The target is a metal-dependent hydrolase from Paenibacillus, possibly a single domain of it. The site is built mostly from loops, mixing acidic side chains with tyrosines, methionines and other hydrophobic residues.

Target sequence: MVILPETAAESLAIRFMTYNIQHGMGMDASIDIERTAAVIADAGPDVVFLQEVDRFVSRSGGADQIKRLAELTGLPHAEFGRSIDLDGGEYGNGILSRYPLRRLALLELPGEEPRSALVCRAELSSDPEARQELHLIATHLDYGSERCQLDSALSIRQASKLWRGAPAVLGGDFNAMPGSSVLQELQNGEWRAAPGGLGIPTYPSTKPLCQIDYLLLNHSARWGETSVQAWTEREASDHLPLIMDAVLHF

The binder is a nanobody, starting as: EVQLLESGGGEVQPGGSLRLSCAASGFTFYIARMSWYRQAPGKQREWVSEIAGFDVTRYAESVKGRFTISRDNAKNTLYLQMSSLRAEDTAVYYCAKRDPSGGFGGASHWGQGTLVTVKP

Predicted starting complex, target first:
Amino acid sequence: MVILPETAAESLAIRFMTYNIQHGMGMDASIDIERTAAVIADAGPDVVFLQEVDRFVSRSGGADQIKRLAELTGLPHAEFGRSIDLDGGEYGNGILSRYPLRRLALLELPGEEPRSALVCRAELSSDPEARQELHLIATHLDYGSERCQLDSALSIRQASKLWRGAPAVLGGDFNAMPGSSVLQELQNGEWRAAPGGLGIPTYPSTKPLCQIDYLLLNHSARWGETSVQAWTEREASDHLPLIMDAVLHF
Amino acid sequence: EVQLLESGGGEVQPGGSLRLSCAASGFTFYIARMSWYRQAPGKQREWVSEIAGFDVTRYAESVKGRFTISRDNAKNTLYLQMSSLRAEDTAVYYCAKRDPSGGFGGASHWGQGTLVTVKP
């Protein structure tokens, strides 16, 4: 069946995923990016926020993991946000998307090791006059310092001028529980969890006990119906993927 | 400065047990990813086990079911309880702290090691 290009719509249903993939290392201690891609493809997201992505690192066979994941999942648009150089390559965050992406910024964030937030804009319609845009922020916060987490939240807040008033989703591994100061700081600002999107255990994957992975929506955009769930793949990483289905009204 | 000091090694018969300890200082212990590695004579150092936040544990296939990693956060001490020991378990065992970006071989800080010998 030939699918005609989508025209501008009044609303759009989008499946988001955030997934700390541990550079493809599963609970068996084996690195296997094809297994990671299979998990993503089975869940069927339109947009994926990735953490712990390798590019050109010897432990993962020198692969460009973000490019490989884009190929294997059929999500053709990909951006990578470097956090550090590692063993001749790079390590950081990524975004995969069904929609065309434009990288807007890479924020430097504090941590035991340098962290980052990757900011992209997705084009949701093939009709450029529709101006249906979605901003995507992928991050992975420090685990050992509440101050570093709070400073990161403030940096993301300062970057909000890049999407001011337009729809935005913040996805990532925050290394923090729902009642943490960083989650409170983000939600005191523009961000909110969808109903039921807090208190969903994502870590550890084999015996989920706590939530440290989140998908947050900006409250100024017109978000309709939402649902949030942990994806039940327990072996491909030490985190579960978190899935949010959301309707966006233009 | 990160400091790691292993103890508890020694000689043991096949099928026997030993408990290794690693005293740690110089970092926030309870949130750190702590690991045991081992190196047999003439071989590369290999990962054995890891304990991460919320006491999440992971084991190499060769030791699963026989070794147990644990820690006492009040004492800043990492443990490896080894049972059903075999000759191939003979190695110097190292306590290690893993960097956030690390995986296999990603440990950034090491102890001096403690020797475990399982008699033939």

Numbering is sequential along each chain, not an antibody scheme. All structures and binding effects here come from computation rather than experiment. Each mutant is built on, and compared with, the best design so far: the incumbent.

## Mutant 1: position 100

In the binder's CDR3 loop, p.Pro100Tyr replaces a proline resting against the target's Glu112, Glu113 and Tyr143. The result is a predicted loss. No reliable pose emerges, but tyrosine may be too bulky here.

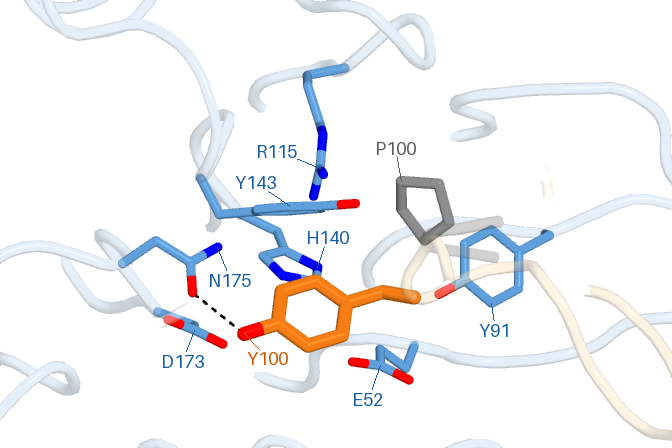
The p.Pro100Tyr substitution, with the old side chain gray, the new one orange, and target residues including Tyr91 and Tyr143 blue. Here and below, any dashes link polar atoms that lie close in one sampled model; the description keeps to bonds found in a majority of the models.

## Mutant 2: positions 56, 58 and 100

This mutant combines p.Val56Asn, p.Arg58Lys and p.Pro100Ser. In CDR2, Val56 touches target Tyr203 and Pro204, while Arg58 hydrogen-bonds to target Gln22, lies against Met27 and forms a salt bridge with Asp238. Together, the substitutions are expected to hurt. The binder cannot be placed confidently, and no single change can be blamed.

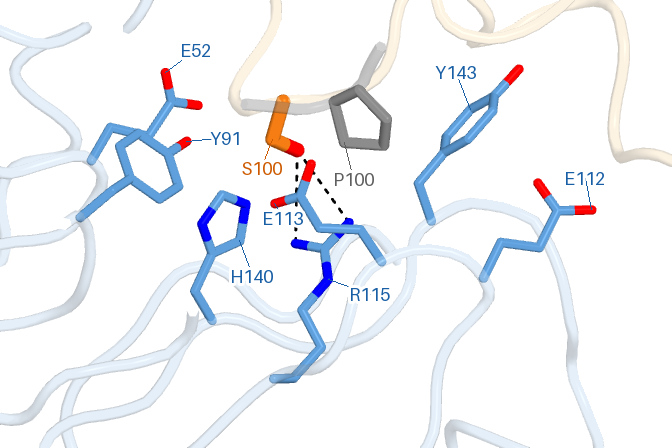
The p.Pro100Ser substitution beside target Glu112, Glu113 and Tyr143.

## Mutant 3: position 54

With p.Phe54Trp, a CDR2 ring lying against target Tyr203 and Cys210 grows larger. This is predicted to be harmful. The pose is uncertain, so crowding is only a possible explanation.

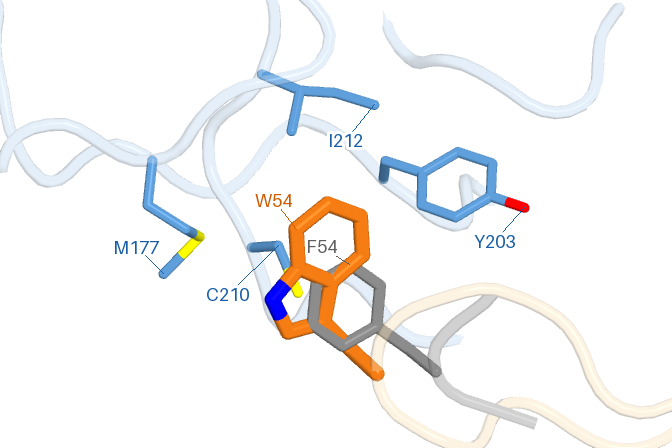
The p.Phe54Trp substitution near target Tyr203 and Cys210.

## Mutant 4: positions 58, 100 and 104

Here p.Arg58Ser and p.Pro100His accompany p.Phe104Leu, which replaces a CDR3 ring touching target Met25 and Ala29. The combination is predicted to diminish binding. With several contact residues changed and no dependable pose, the cause stays unclear.

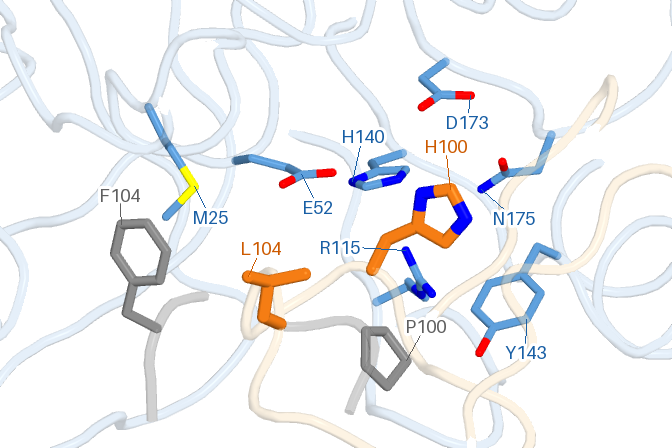
The p.Pro100His and p.Phe104Leu substitutions, with target residues including Met25 and Tyr143.

## Mutant 5: position 102

In CDR3, p.Gly102Arg replaces a glycine that grazes target His23 and Arg59. A predicted loss follows, without a trustworthy pose. Repulsion from Arg59 or reduced loop flexibility could be responsible.

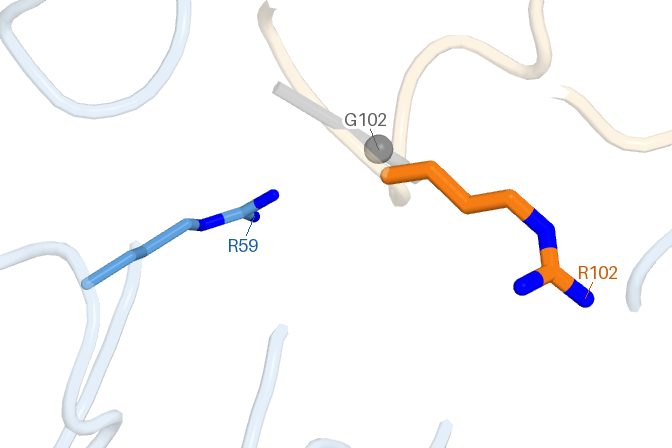
The p.Gly102Arg substitution beside target Arg59.

## Mutant 6: position 53

In CDR2, p.Gly53Arg replaces a glycine that grazes target Tyr203. The predicted gain is large, and this becomes the incumbent. Arg53 only brushes target Tyr143, Asn175 and Tyr203, which hardly explains the effect. However, binder Phe54 now reaches target Leu209, and binder Arg58 reaches target Ala29, suggesting that the whole loop sits better.

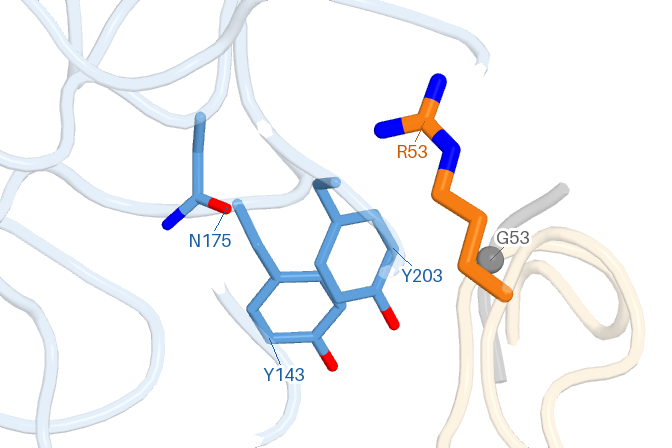
The p.Gly53Arg substitution among target Tyr143, Asn175 and Tyr203.

## Mutant 7: position 106

The substitution p.Gly106Leu changes a CDR3 glycine with no consistent target contact. The modelled interface deteriorates. Leu106 meets target Leu86, but binder Ser101 loses its backbone hydrogen bond to target Arg59, and binder Asp99 sits near the like-charged target Glu113. Those costs may outweigh the added packing.

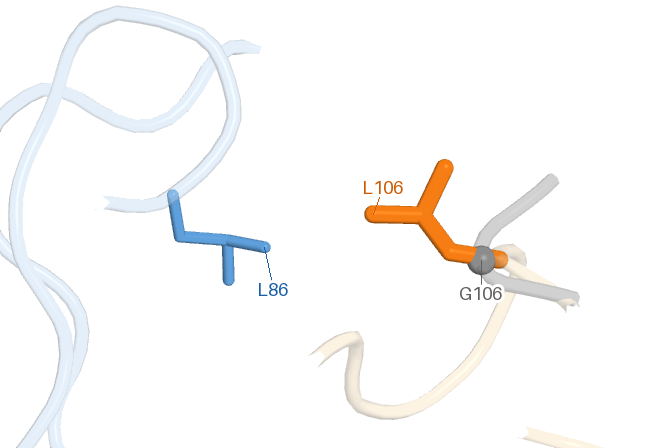
The p.Gly106Leu substitution beside target Leu86.

## Mutant 8: position 58

Next, p.Arg58Gly removes a side chain that hydrogen-bonds to target Gln22 and the Gly26 backbone while lying across Met25, Met27 and Ala29. This is expected to hurt badly. No convincing pose remains, plausibly because glycine cannot replace those interactions.

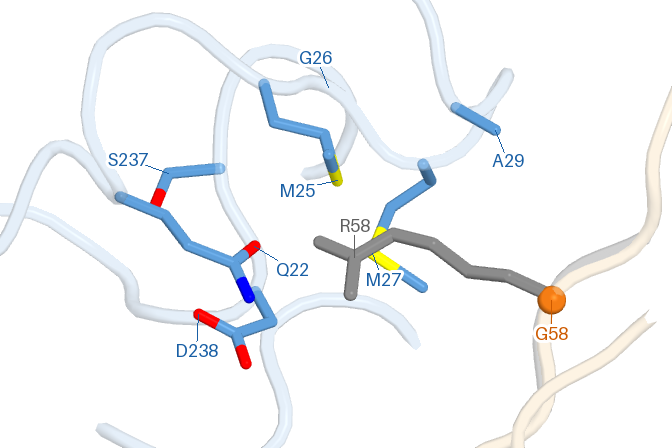
The p.Arg58Gly mutant laid onto the earlier design's pose, near target Gln22, Gly26 and Met27.

## Mutant 9: positions 30, 99 and 106

This mutant joins p.Tyr30Ser, p.Asp99Leu and p.Gly106Leu. Binder Tyr30 and Gly106 make no lasting target contact, and Asp99 only skims target Glu113. The modelled interface improves, and all three are carried forward.

Ser30 stays out of contact, while Leu99 rests on target Glu112 and Leu106 on target Leu86. Since p.Gly106Leu alone is a predicted loss, context matters. Removing Asp99's charge near the target's glutamates may relieve repulsion, though its effect cannot be separated from that of p.Tyr30Ser.

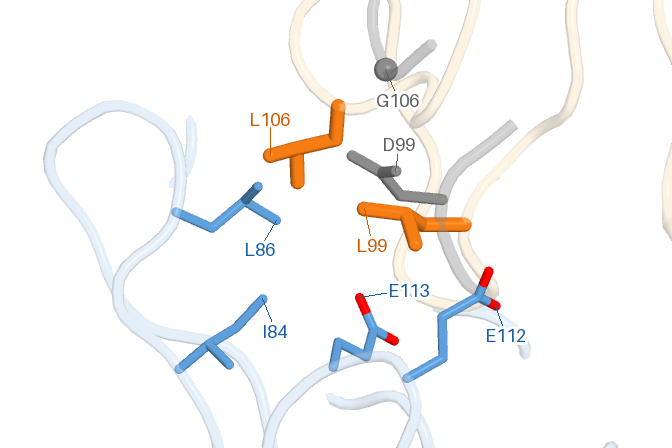
The p.Asp99Leu and p.Gly106Leu substitutions with target Ile84, Leu86, Glu112 and Glu113.

## Mutant 10: position 97

In CDR3, p.Lys97Ile replaces a lysine salt-bridged to target Glu112. It is predicted to diminish binding sharply. Ile97 finds no steady partner, and binder Ile31 loses its packing against target Tyr143. Binder Pro100 and Ser101 gain backbone hydrogen bonds to target Tyr91, but these apparently cannot make up for the charge pair.

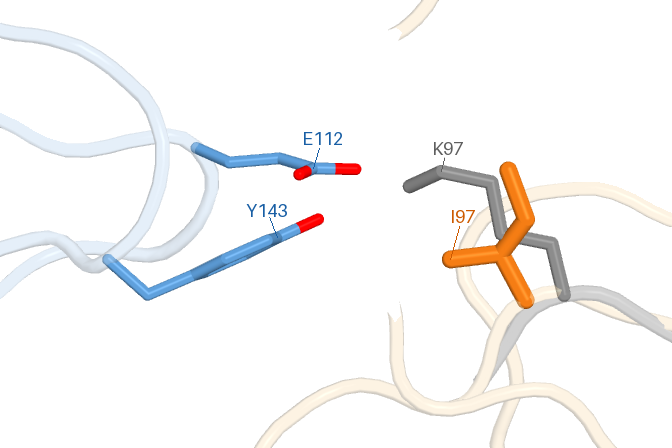
The p.Lys97Ile substitution near target Glu112 and Tyr143.

## Mutant 11: positions 53, 58 and 100

Here p.Arg53Lys, p.Arg58Tyr and p.Pro100Leu arrive together. In the incumbent, Arg53 brushes target Met177 and Tyr203; Arg58 engages target Gln22, Met25, Gly26 and Ala29; and Pro100 sits against target Glu113 and Tyr143. The predicted loss is large.

Lys53 hydrogen-bonds to target Tyr143 and Asn175, and Tyr58 to target Tyr203 while touching Met27 and Asp238. But Leu100 makes only glancing contacts, and binder Phe54 loses target Pro204 and Leu209. Lost packing may outweigh the new bonds, though no substitution is isolated.

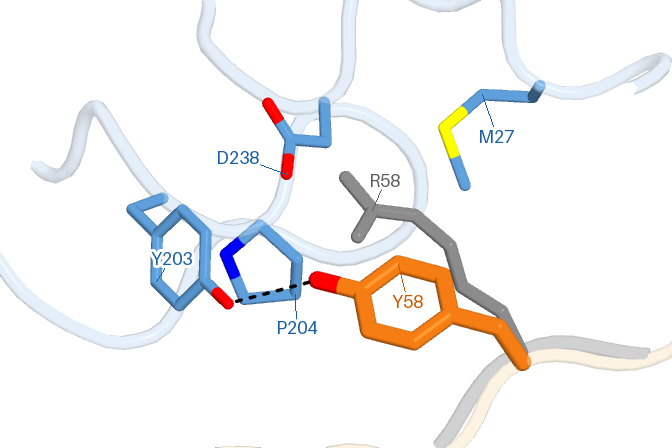
The p.Arg58Tyr substitution, with the old binder laid onto the new pose, near target Met27, Tyr203 and Asp238.

## Mutant 12: position 58

With p.Arg58Trp, an aromatic side chain replaces the arginine that hydrogen-bonds to target Gln22 and Gly26 and touches Met25 and Ala29. This is predicted to boost binding and joins the incumbent.

Trp58 keeps the bond to the Gly26 backbone and covers Met27, Ala29 and Asp238. Binder Arg33 now bonds to Gln22, and binder Ser101 gains contact with target Ile84. Tryptophan probably suits this patch by combining a broad surface with a hydrogen-bond donor.

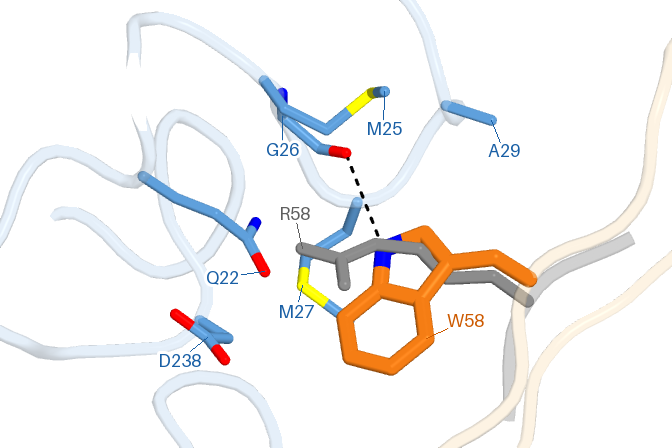
The p.Arg58Trp substitution among target Gly26, Met27, Ala29 and Asp238.

## Mutant 13: position 54

The substitution p.Phe54Asp replaces a ring nestled against target Tyr203, Pro204, Leu209 and Cys210. It is predicted to be harmful. Although binder Arg53 gains a backbone hydrogen bond to Tyr203, Asp54 only skims the patch, probably being too small and polar for this hydrophobic surface.

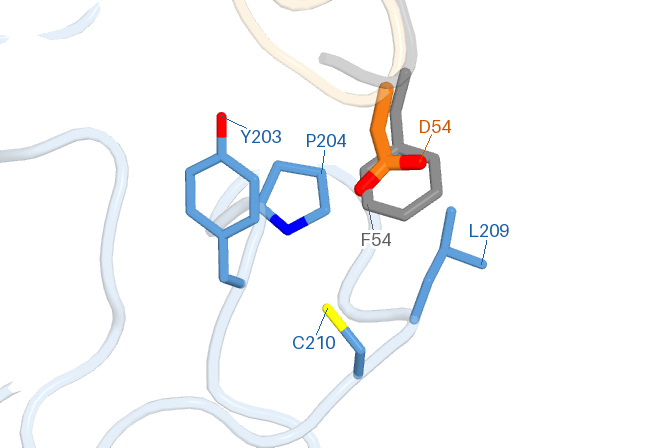
The p.Phe54Asp substitution with target Tyr203, Pro204, Leu209 and Cys210.

## Mutant 14: position 58

Now p.Trp58Lys swaps out the ring contacting target Gly26, Met27, Ala29 and Asp238. The modelled interface deteriorates. Lys58 hydrogen-bonds to target Gln22 and touches Met25 and Met27, but the Gly26 bond disappears, as does binder Arg33's bond to Gln22. Positive charge alone seems insufficient here.

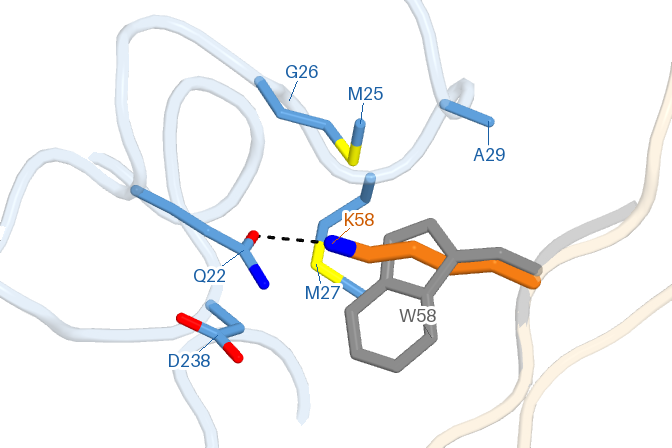
The p.Trp58Lys substitution near target Gln22, Met25, Gly26 and Met27.

## Mutant 15: positions 32, 53 and 103

This mutant combines p.Ala32Ile, p.Arg53Gln and p.Gly103Arg. The old residues touch the target lightly: Ala32 at Tyr143, Arg53 at Met177 and Tyr203, and Gly103 at Arg59. The set is expected to hurt.

Ile32 leans on target Tyr143, and Arg103 engages target Gln22, Met25 and Arg59. Gln53 merely grazes target Tyr203, while binder Ser101 loses target Ile84. These mixed changes do not clearly explain the outcome.

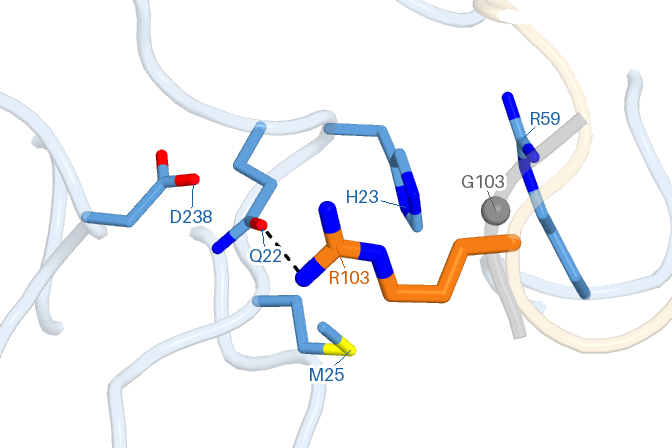
The p.Gly103Arg substitution near target Gln22, Met25 and Arg59.

## The overall best

Mutant 12 ranks highest, a large predicted gain over the start. It carries p.Tyr30Ser, p.Gly53Arg, p.Arg58Trp, p.Asp99Leu and p.Gly106Leu, and its interface is modelled with confidence.

Final sequence: EVQLLESGGGEVQPGGSLRLSCAASGFTFSIARMSWYRQAPGKQREWVSEIARFDVTWYAESVKGRFTISRDNAKNTLYLQMSSLRAEDTAVYYCAKRLPSGGFGLASHWGQGTLVTVKP

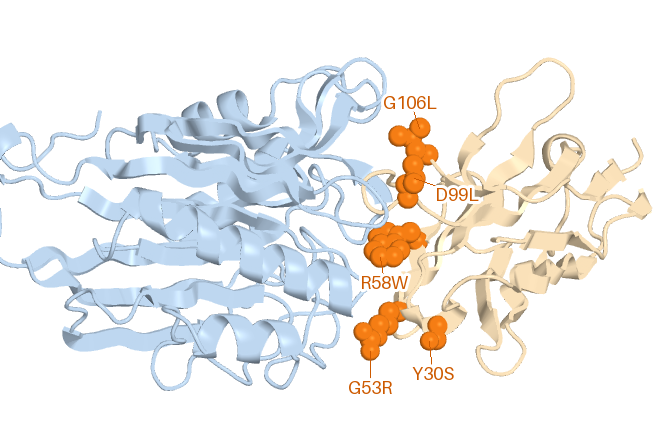
The final complex, with the target pale blue, the binder pale orange, and side chains differing from the start as orange spheres.

## What this target wants

In CDR2, the predictions favor particular aromatics: Phe54 on the target's hydrophobic patch around Tyr203 and Leu209, and Trp58 across target Met27 and Ala29, bonded to the Gly26 backbone. They also strongly prefer arginine to glycine at binder position 53, perhaps through an indirect effect.

In CDR3, they favor Lys97 paired with target Glu112, and compact Pro100 against target Glu113 and Tyr143. Binder Ser101 supplies hydrogen bonds and Phe104 adds packing, though neither is tested alone. Leu99 and Leu106 are supported only together with Ser30.

The predictions argue against tryptophan or aspartate at binder position 54, glycine or lysine at 58, isoleucine at 97, tyrosine at 100 and arginine at 102. New contacts are worth judging alongside whatever packing and charge pairing they displace.